User: I have a nanobody designed against a NifU N-terminal domain protein of the NIF iron-sulfur cluster assembly system, from Verrucomicrobiota.

Target: MTENSLHREIIELHAQNPHCKQKLEDFSRQGFFQSEKTGNQCDLQLLVVSGVITQVGYHLQGSALATAAASLLAIEIQGMNTADANRLAQHIVLYLMDSTDDSLPGDLCVYESIRRFPERFDCALLPWRTLLIALEE

Starting design: QVQLQESGGGLVQAGGSLRLSCAASGNTRFIVRSGWYRQAPGKEREFVAGIEDDTTTYADSVKGRFTISRDNAKNTVYLQMNSLKPEDTAVYYCAAWSIVTGEDYWGQGTQVTVSS

Co-folded model of the target and the binder:
């Protein structure tokens, strides 16, 4: 299996079976972002206890890639303190926008393949930009 | 939305100094890059200086003469211009980039005129 085929399979699995695609009844942080370029939107909820993200929920209107991005985000940030989650979100945005060389954790390695397709950045970054907003509230 | 307003431009003799200010208002907490650009009549807009965190970058034509700095408490970016030359005459624009929107924001510009 080629690297591109593996990354595509990971994205497809997350799009079809998204983790933490739910509405939280009890949350302490919330963010909302709508892309002016595409009109796609994301609502993200976090339960933060003692500075740690313990639960994630989101709703989005966007592509299969945006759904996969939100699922990957949810997996990575659960159990993470808010400062580290903020740094990760900034890192992902700059990884695509500035082509930085830093490695990415876990299944976020799929962003190595996404980086070659600038037309996909809006969808791939949608939940991460929403996370930046949620963490500032 | 972020709004940028430049000030401090004007007429100055060659060899003189001028300090430009760029005040940012609105949702400024997501601005991670700021900078100055300039455009002389009939020429393309060109990069002058930029600041991201503590890292500053300068165009070769202004190195050693211009200094960019930032006051986070005032949401203001400065450009200190020393040893001014007639070729520095231009409209100077402040720019900022938001990590959340991915958009560049621009001020209206301030005129700097250096006479010999």
């Amino acid at each position: 299996m080629t690297e591109n085929s593996l990354h595509r399979e990971i994205i497809e699995l997350h799009a079809q079976n998204p983790h933490c695609k739910q509405k939280l009844e009890d949350f302490s942080r919330q963010g909302f972002f709508q892309s002016e370029k595409t009109g796609n939107q994301c609502d993200l909820q976090l339960l933060v206890v003692s500075g740690v993200i313990t639960q994630v929920g989101y709703h989005l209107q966007g592509s299969a890639l945006a759904t996969a991005a939100a699922s990957l985000l949810a997996i990575e940030i659960q159990g993470m303190n808010t400062a580290d989650a903020n740094r990760l979100a900034q890192h992902i945005v700059l990884y695509l926008m500035d082509s930085t060389d830093d490695s990415l954790p876990g299944d976020l390695c799929v962003y190595e393949s996404i980086r070659r397709f600038p037309e996909r950045f809006d969808c791939a970054l949608l939940p991460w930009r929403t996370l930046l907003i949620a963490l500032e509230e | 939305q972020v709004q940028l307003q430049e000030s401090g431009g004007g007429l100055v003799q060659a060899g003189g100094s001028l300090r430009l200010s760029c005040a940012a208002s609105g949702n400024t907490r997501f601005i991670v890059r700021s900078g100055w650009y300039r455009q002389a009549p009939g020429k393309e807009r060109e990069f002058v200086a930029g600041i991201e965190d503590d890292t500053t970058t300068y165009a070769d034509s202004v190195k050693g003469r211009f200094t960019i700095s930032r006051d986070n408490a005032k949401n203001t970016v400065y450009l200190q211009m020393n040893s001014l030359k007639p070729e520095d005459t231009a409209v100077y624009y402040c720019a900022a980039w938001s990590i959340v929107t991915g958009e560049d924001y621009w001020g209206q510009g301030t005129q700097v005129t250096v006479s010999s």

How does it sit?

Reply: All structures and outcomes here are computed, not measured. Numbering runs sequentially along each chain, without an antibody scheme.

The nanobody lies against a mostly helical surface. In CDR3, Trp97, Ile99 and Val100 cover the target's Phe33, Gln90, Val93, Leu94, Met97, Leu132 and Ile133, and Val100 makes a backbone hydrogen bond to target Arg129. In CDR1, Phe30 rests on the target's Leu132, Ile133 and Glu136, Arg29 also meets Glu136, and Arg33 forms a salt bridge with target Asp98.

User: What happens with serine in place of Arg33 and phenylalanine in place of Trp97?

Reply: Arg33 pairs with target Asp98, while Trp97 covers target Leu94 and Met97. Predicted affinity falls sharply, and the nanobody has no reliable placement. Losing the charge pair or shrinking the ring could each be responsible.

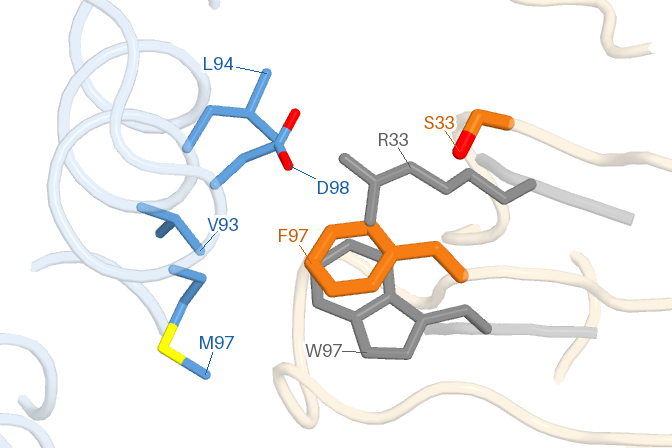
Serine in place of Arg33 and phenylalanine in place of Trp97 near target Leu94, Met97 and Asp98, with old side chains gray, new ones orange and target residues blue. In every panel, a dashed line is a polar contact in that particular model; the text follows the consensus of the predictions, so the two can differ.

User: And arginine in place of Thr101?

Reply: Thr101 only grazes the target's Phe33 and Arg129. Predicted binding is reduced. The pose becomes uncertain, so no contacts explain the loss, and the starting design remains the parent sequence.

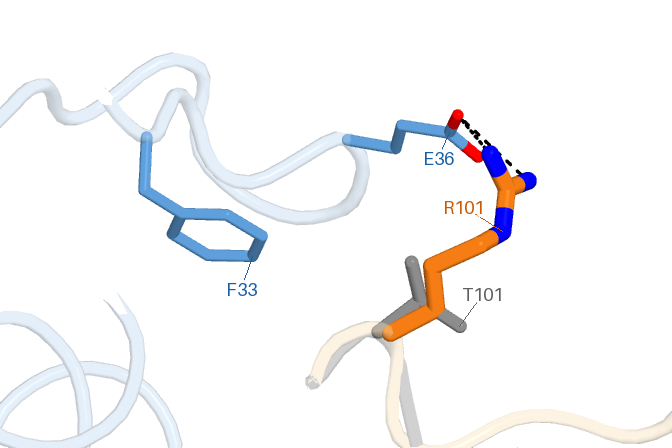
Arginine in place of Thr101, with target Phe33 and Glu36.

User: How about tyrosine in place of Arg33 with glutamate in place of Gly102?

Reply: Arg33 supplies the bridge to target Asp98, and Gly102 brushes target Arg129. The modelled interface deteriorates badly, leaving no dependable pose. The bridge is again removed, but the added acid may also contribute.

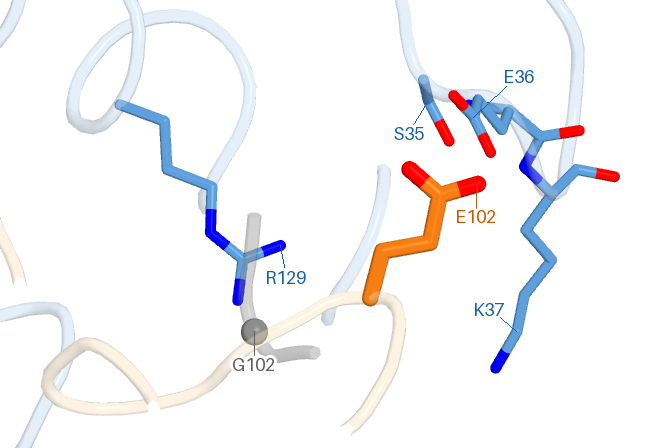
Glutamate in place of Gly102, overlaid on the earlier design's pose, with target Glu36, Lys37 and Arg129.

User: What about histidine in place of both Phe30 and Val100?

Reply: Both touch the target's Leu132 and Ile133; Phe30 also reaches Glu136, and Val100 meets Phe33 and Arg129. The pair is predicted to diminish binding greatly, and no clear arrangement emerges. Two polar rings may be a poor match for this greasy patch.

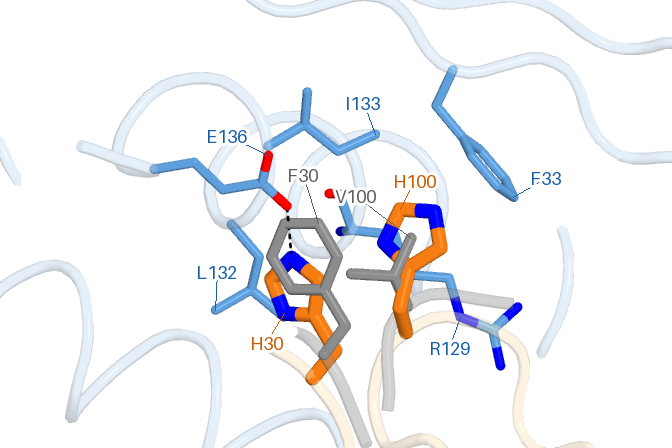
Histidine in place of Phe30 and Val100, with target Phe33, Leu132, Ile133 and Glu136.

User: And tyrosine in place of Val32?

Reply: Val32 has no consistent contact with the target. Predicted affinity rises, and this design becomes the parent sequence. Tyr32 lies against target Leu94, probably because its larger ring reaches hydrophobic surface that valine cannot.

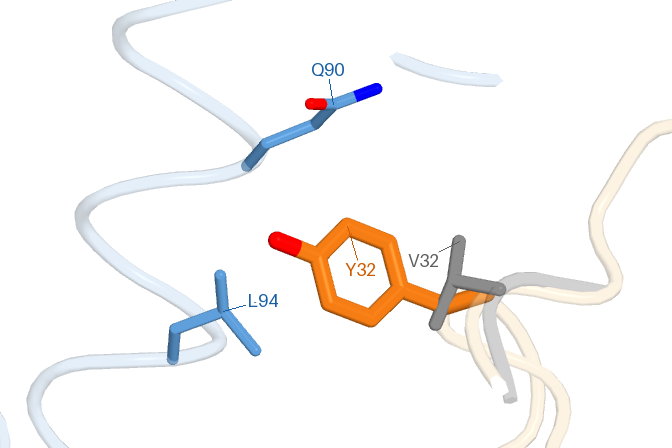
Tyrosine in place of Val32, with target Gln90 and Leu94.

User: On that parent, what does arginine in place of Thr101 do?

Reply: Here Thr101 lightly touches target Arg129. The modelled interface deteriorates, so the mutation is dropped. Arg101 does form a salt bridge with target Glu36, and that contact doesn't explain the decline. An attractive charge pair need not improve a design.

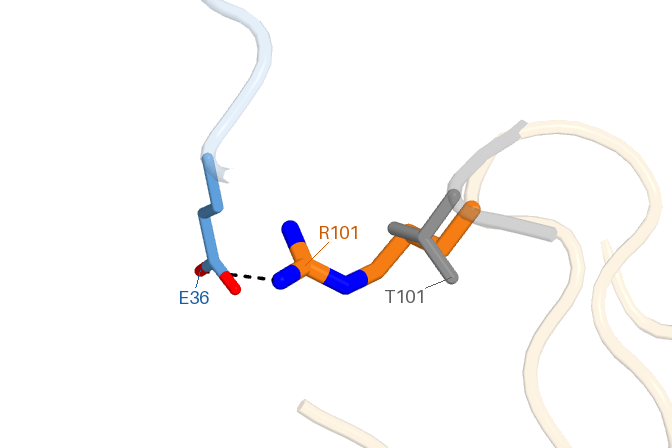
Arginine in place of Thr101, with target Glu36.

User: What about serine in place of Arg29 and asparagine in place of Tyr32?

Reply: In this parent, Arg29 lies against target Glu136 and forms a salt bridge with it, while Tyr32 covers target Leu94. Predicted binding is greatly reduced, with no trustworthy pose. Both replacements are small and polar, so lost packing at either site is plausible.

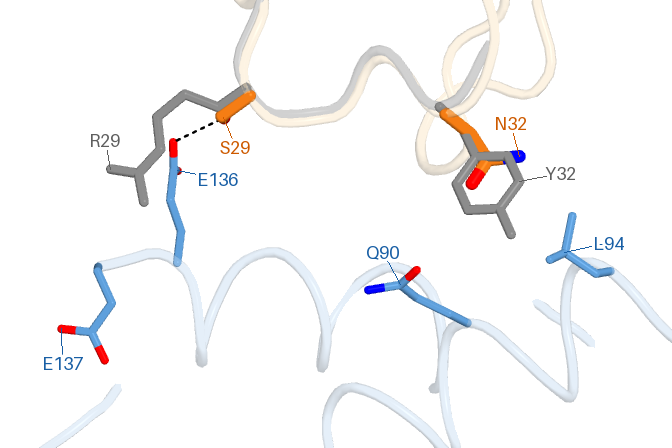
Serine in place of Arg29 and asparagine in place of Tyr32, with target Leu94 and Glu136.

User: And histidine in place of Tyr32 with glycine in place of Arg33?

Reply: These neighbours contact the target's Leu94 and Asp98, respectively. Predicted affinity falls steeply, and the placement is unresolved. Every design lacking Arg33 so far fares badly, which suggests its bridge matters, though each carries a second mutation.

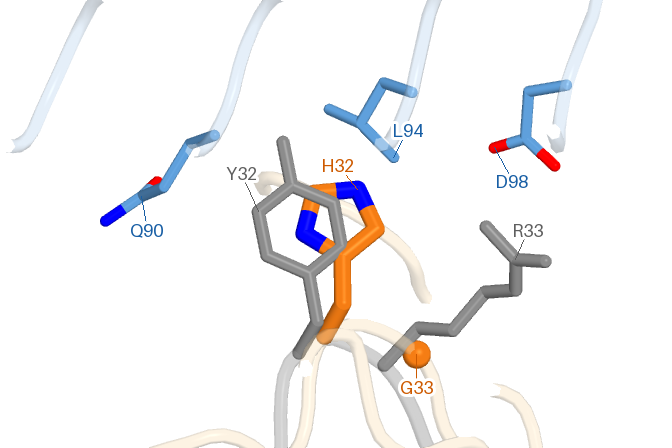
Histidine in place of Tyr32 and glycine in place of Arg33, with target Leu94 and Asp98.

User: How does phenylalanine in place of Arg29 fare with histidine in place of Phe30?

Reply: Arg29 bridges to target Glu136, and Phe30 spans target Leu132, Ile133 and Glu136. Predicted binding is essentially unchanged, and the parent sequence stays. Phe29 rests against Glu136, while His30 touches Ile133 and Glu136 and hydrogen-bonds to the latter. The salt bridge seems dispensable here, perhaps because packing and the new bond compensate.

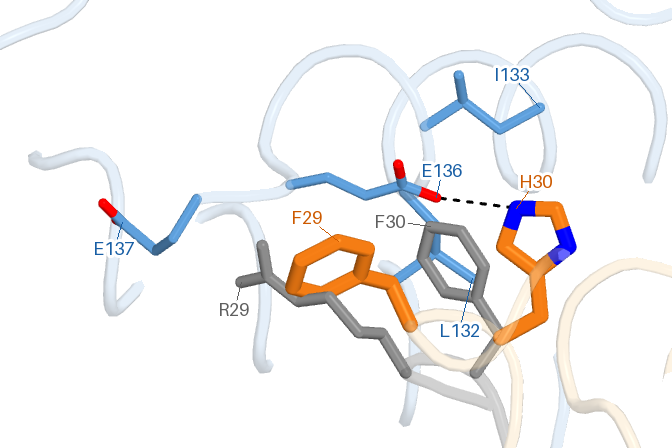
Phenylalanine in place of Arg29 and histidine in place of Phe30, with target Leu132, Ile133 and Glu136.

User: What about histidine in place of Arg29 and threonine in place of Ile99?

Reply: Arg29 pairs with target Glu136, and Ile99 nestles among target Gln90, Val93, Leu94 and Leu132. The modelled interface deteriorates severely, with no settled pose. A smaller, polar residue in that largely hydrophobic site is a likely cause, although His29 cannot be excluded.

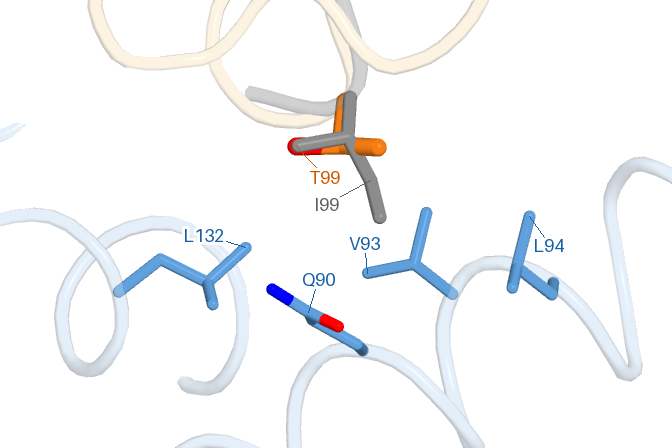
Threonine in place of Ile99, overlaid on the earlier design's pose, with target Gln90, Val93, Leu94 and Leu132.

User: And aspartate in place of Phe30?

Reply: The ring there covers the target's Leu132, Ile133 and Glu136. This mutation is predicted to diminish binding drastically, and the nanobody cannot be placed reliably. Aspartate probably gives up the packing while bringing negative charge close to Glu136.

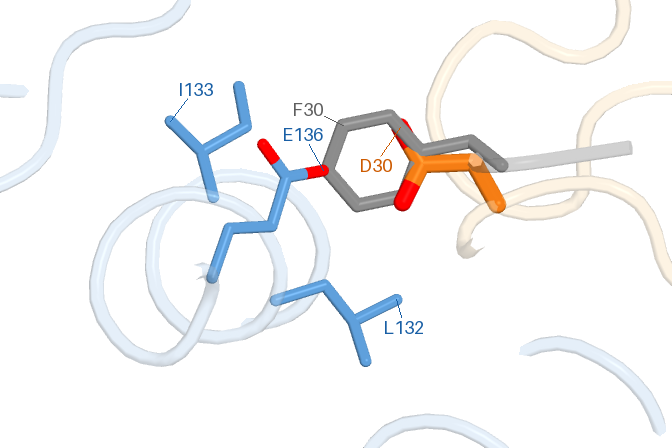
Aspartate in place of Phe30, with target Leu132, Ile133 and Glu136.

User: What about isoleucine in place of Val100 with aspartate in place of Gly102?

Reply: Val100 sits against target Phe33, Leu132 and Ile133, its backbone bonded to target Arg129, which Gly102 skims. Predicted affinity falls a long way, and the binding geometry is unclear. Isoleucine could crowd a snug site, or aspartate could be ill-suited to position 102.

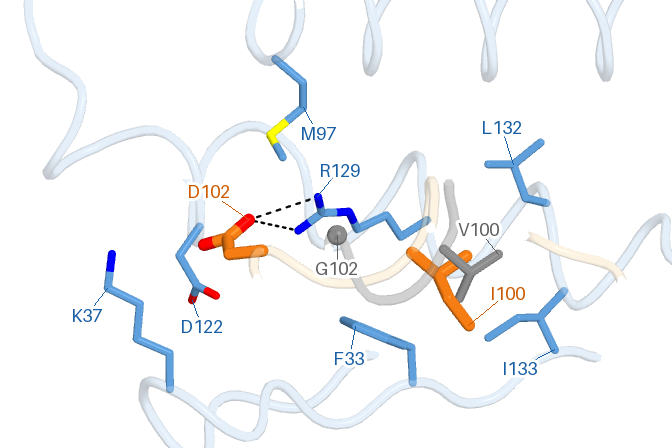
Isoleucine in place of Val100 and aspartate in place of Gly102, with target Phe33, Arg129, Leu132 and Ile133.

User: What does histidine in place of Phe30 do alone?

Reply: It replaces the ring lying on target Leu132, Ile133 and Glu136. Predicted binding is about the same, so the parent keeps Phe30. His30 contacts Leu132 and Glu136 and hydrogen-bonds to Glu136, plausibly offsetting some lost hydrophobic contact. This points to His100 as the likelier problem in the double-histidine design, though that has a different parent.

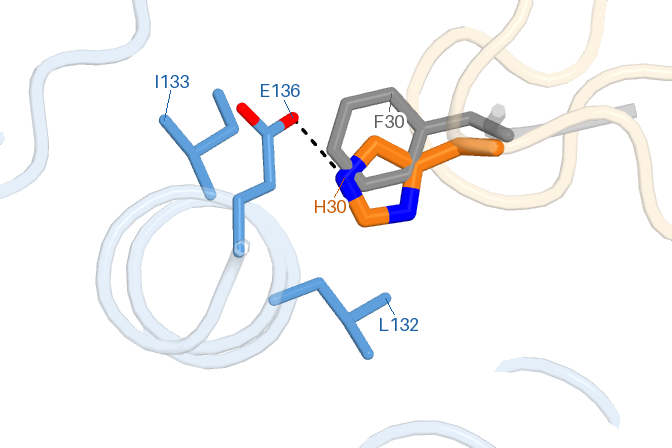
Histidine in place of Phe30, with target Leu132, Ile133 and Glu136.

User: And leucine in place of Phe30?

Reply: The same contacts with target Leu132, Ile133 and Glu136 are at stake. Predicted binding is reduced. Leu30 makes only glancing contact with all three. Since histidine is tolerated, a flat ring seems to matter more than hydrophobicity alone.

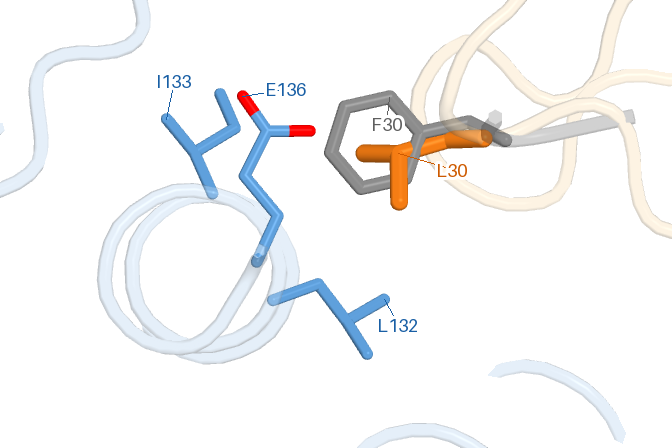
Leucine in place of Phe30, with target Leu132, Ile133 and Glu136.

User: What about arginine in place of Thr101 with leucine in place of Gly102?

Reply: Both old residues have only faint contact with target Arg129. The modelled interface improves, and both mutations enter the parent sequence. Arg101 bridges to target Glu36, while Leu102 lies against target Met97 and Arg129. Arg101 alone makes that bridge yet lowers predicted affinity, so leucine makes the difference, probably through added packing. Whether it helps without Arg101 is unknown.

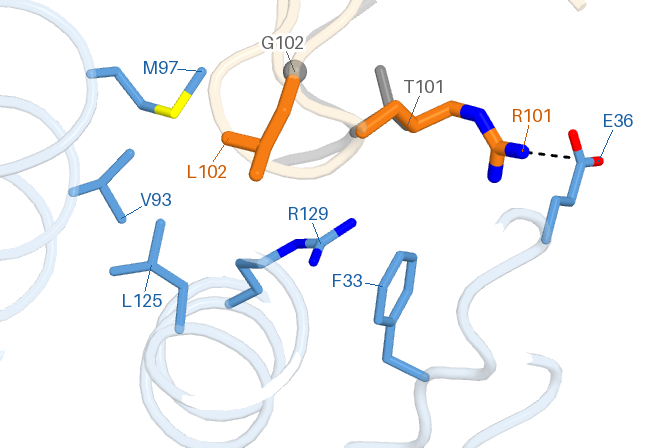
Arginine in place of Thr101 and leucine in place of Gly102, with target Glu36, Met97 and Arg129.

User: Which design is best overall?

Reply: The one carrying Tyr32, Arg101 and Leu102. Its predicted binding is greatly improved over the start, although confidence in the modelled interface is only moderate.

Final design: QVQLQESGGGLVQAGGSLRLSCAASGNTRFIYRSGWYRQAPGKEREFVAGIEDDTTTYADSVKGRFTISRDNAKNTVYLQMNSLKPEDTAVYYCAAWSIVRLEDYWGQGTQVTVSS

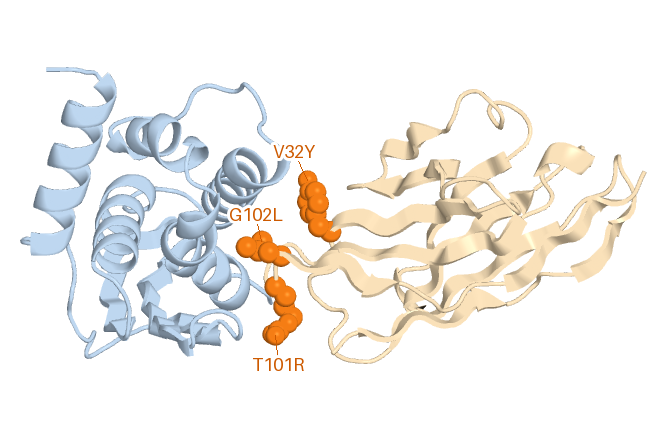
The final complex, with the target pale blue, the binder pale orange and side chains that differ from the start as orange spheres.

User: So what does this target want from a binder?

Reply: The predictions favor broad hydrophobic coverage with charge pairs around it. Binder Trp97, Ile99 and Val100 form the core on the target's Phe33, Val93, Leu94, Met97, Leu132 and Ile133, and Arg33 pairs with target Asp98. They favor keeping all four, though the evidence comes from paired mutations.

They also favor tyrosine at binder position 32 to reach target Leu94, and leucine at 102 against target Met97 and Arg129, alongside Arg101 bridging to target Glu36. Position 30 suits a ring, either phenylalanine or histidine. Position 29 accepts arginine or, at least beside His30, phenylalanine.

They disfavor aspartate or leucine at 30, and Arg101 without Leu102. Less certainly, they disfavor acids at 102, polar residues in the core and small polar ones at 29 or 32. The binder's Glu103 also ends up near target Glu36, a possible repulsion that none of these mutations examines.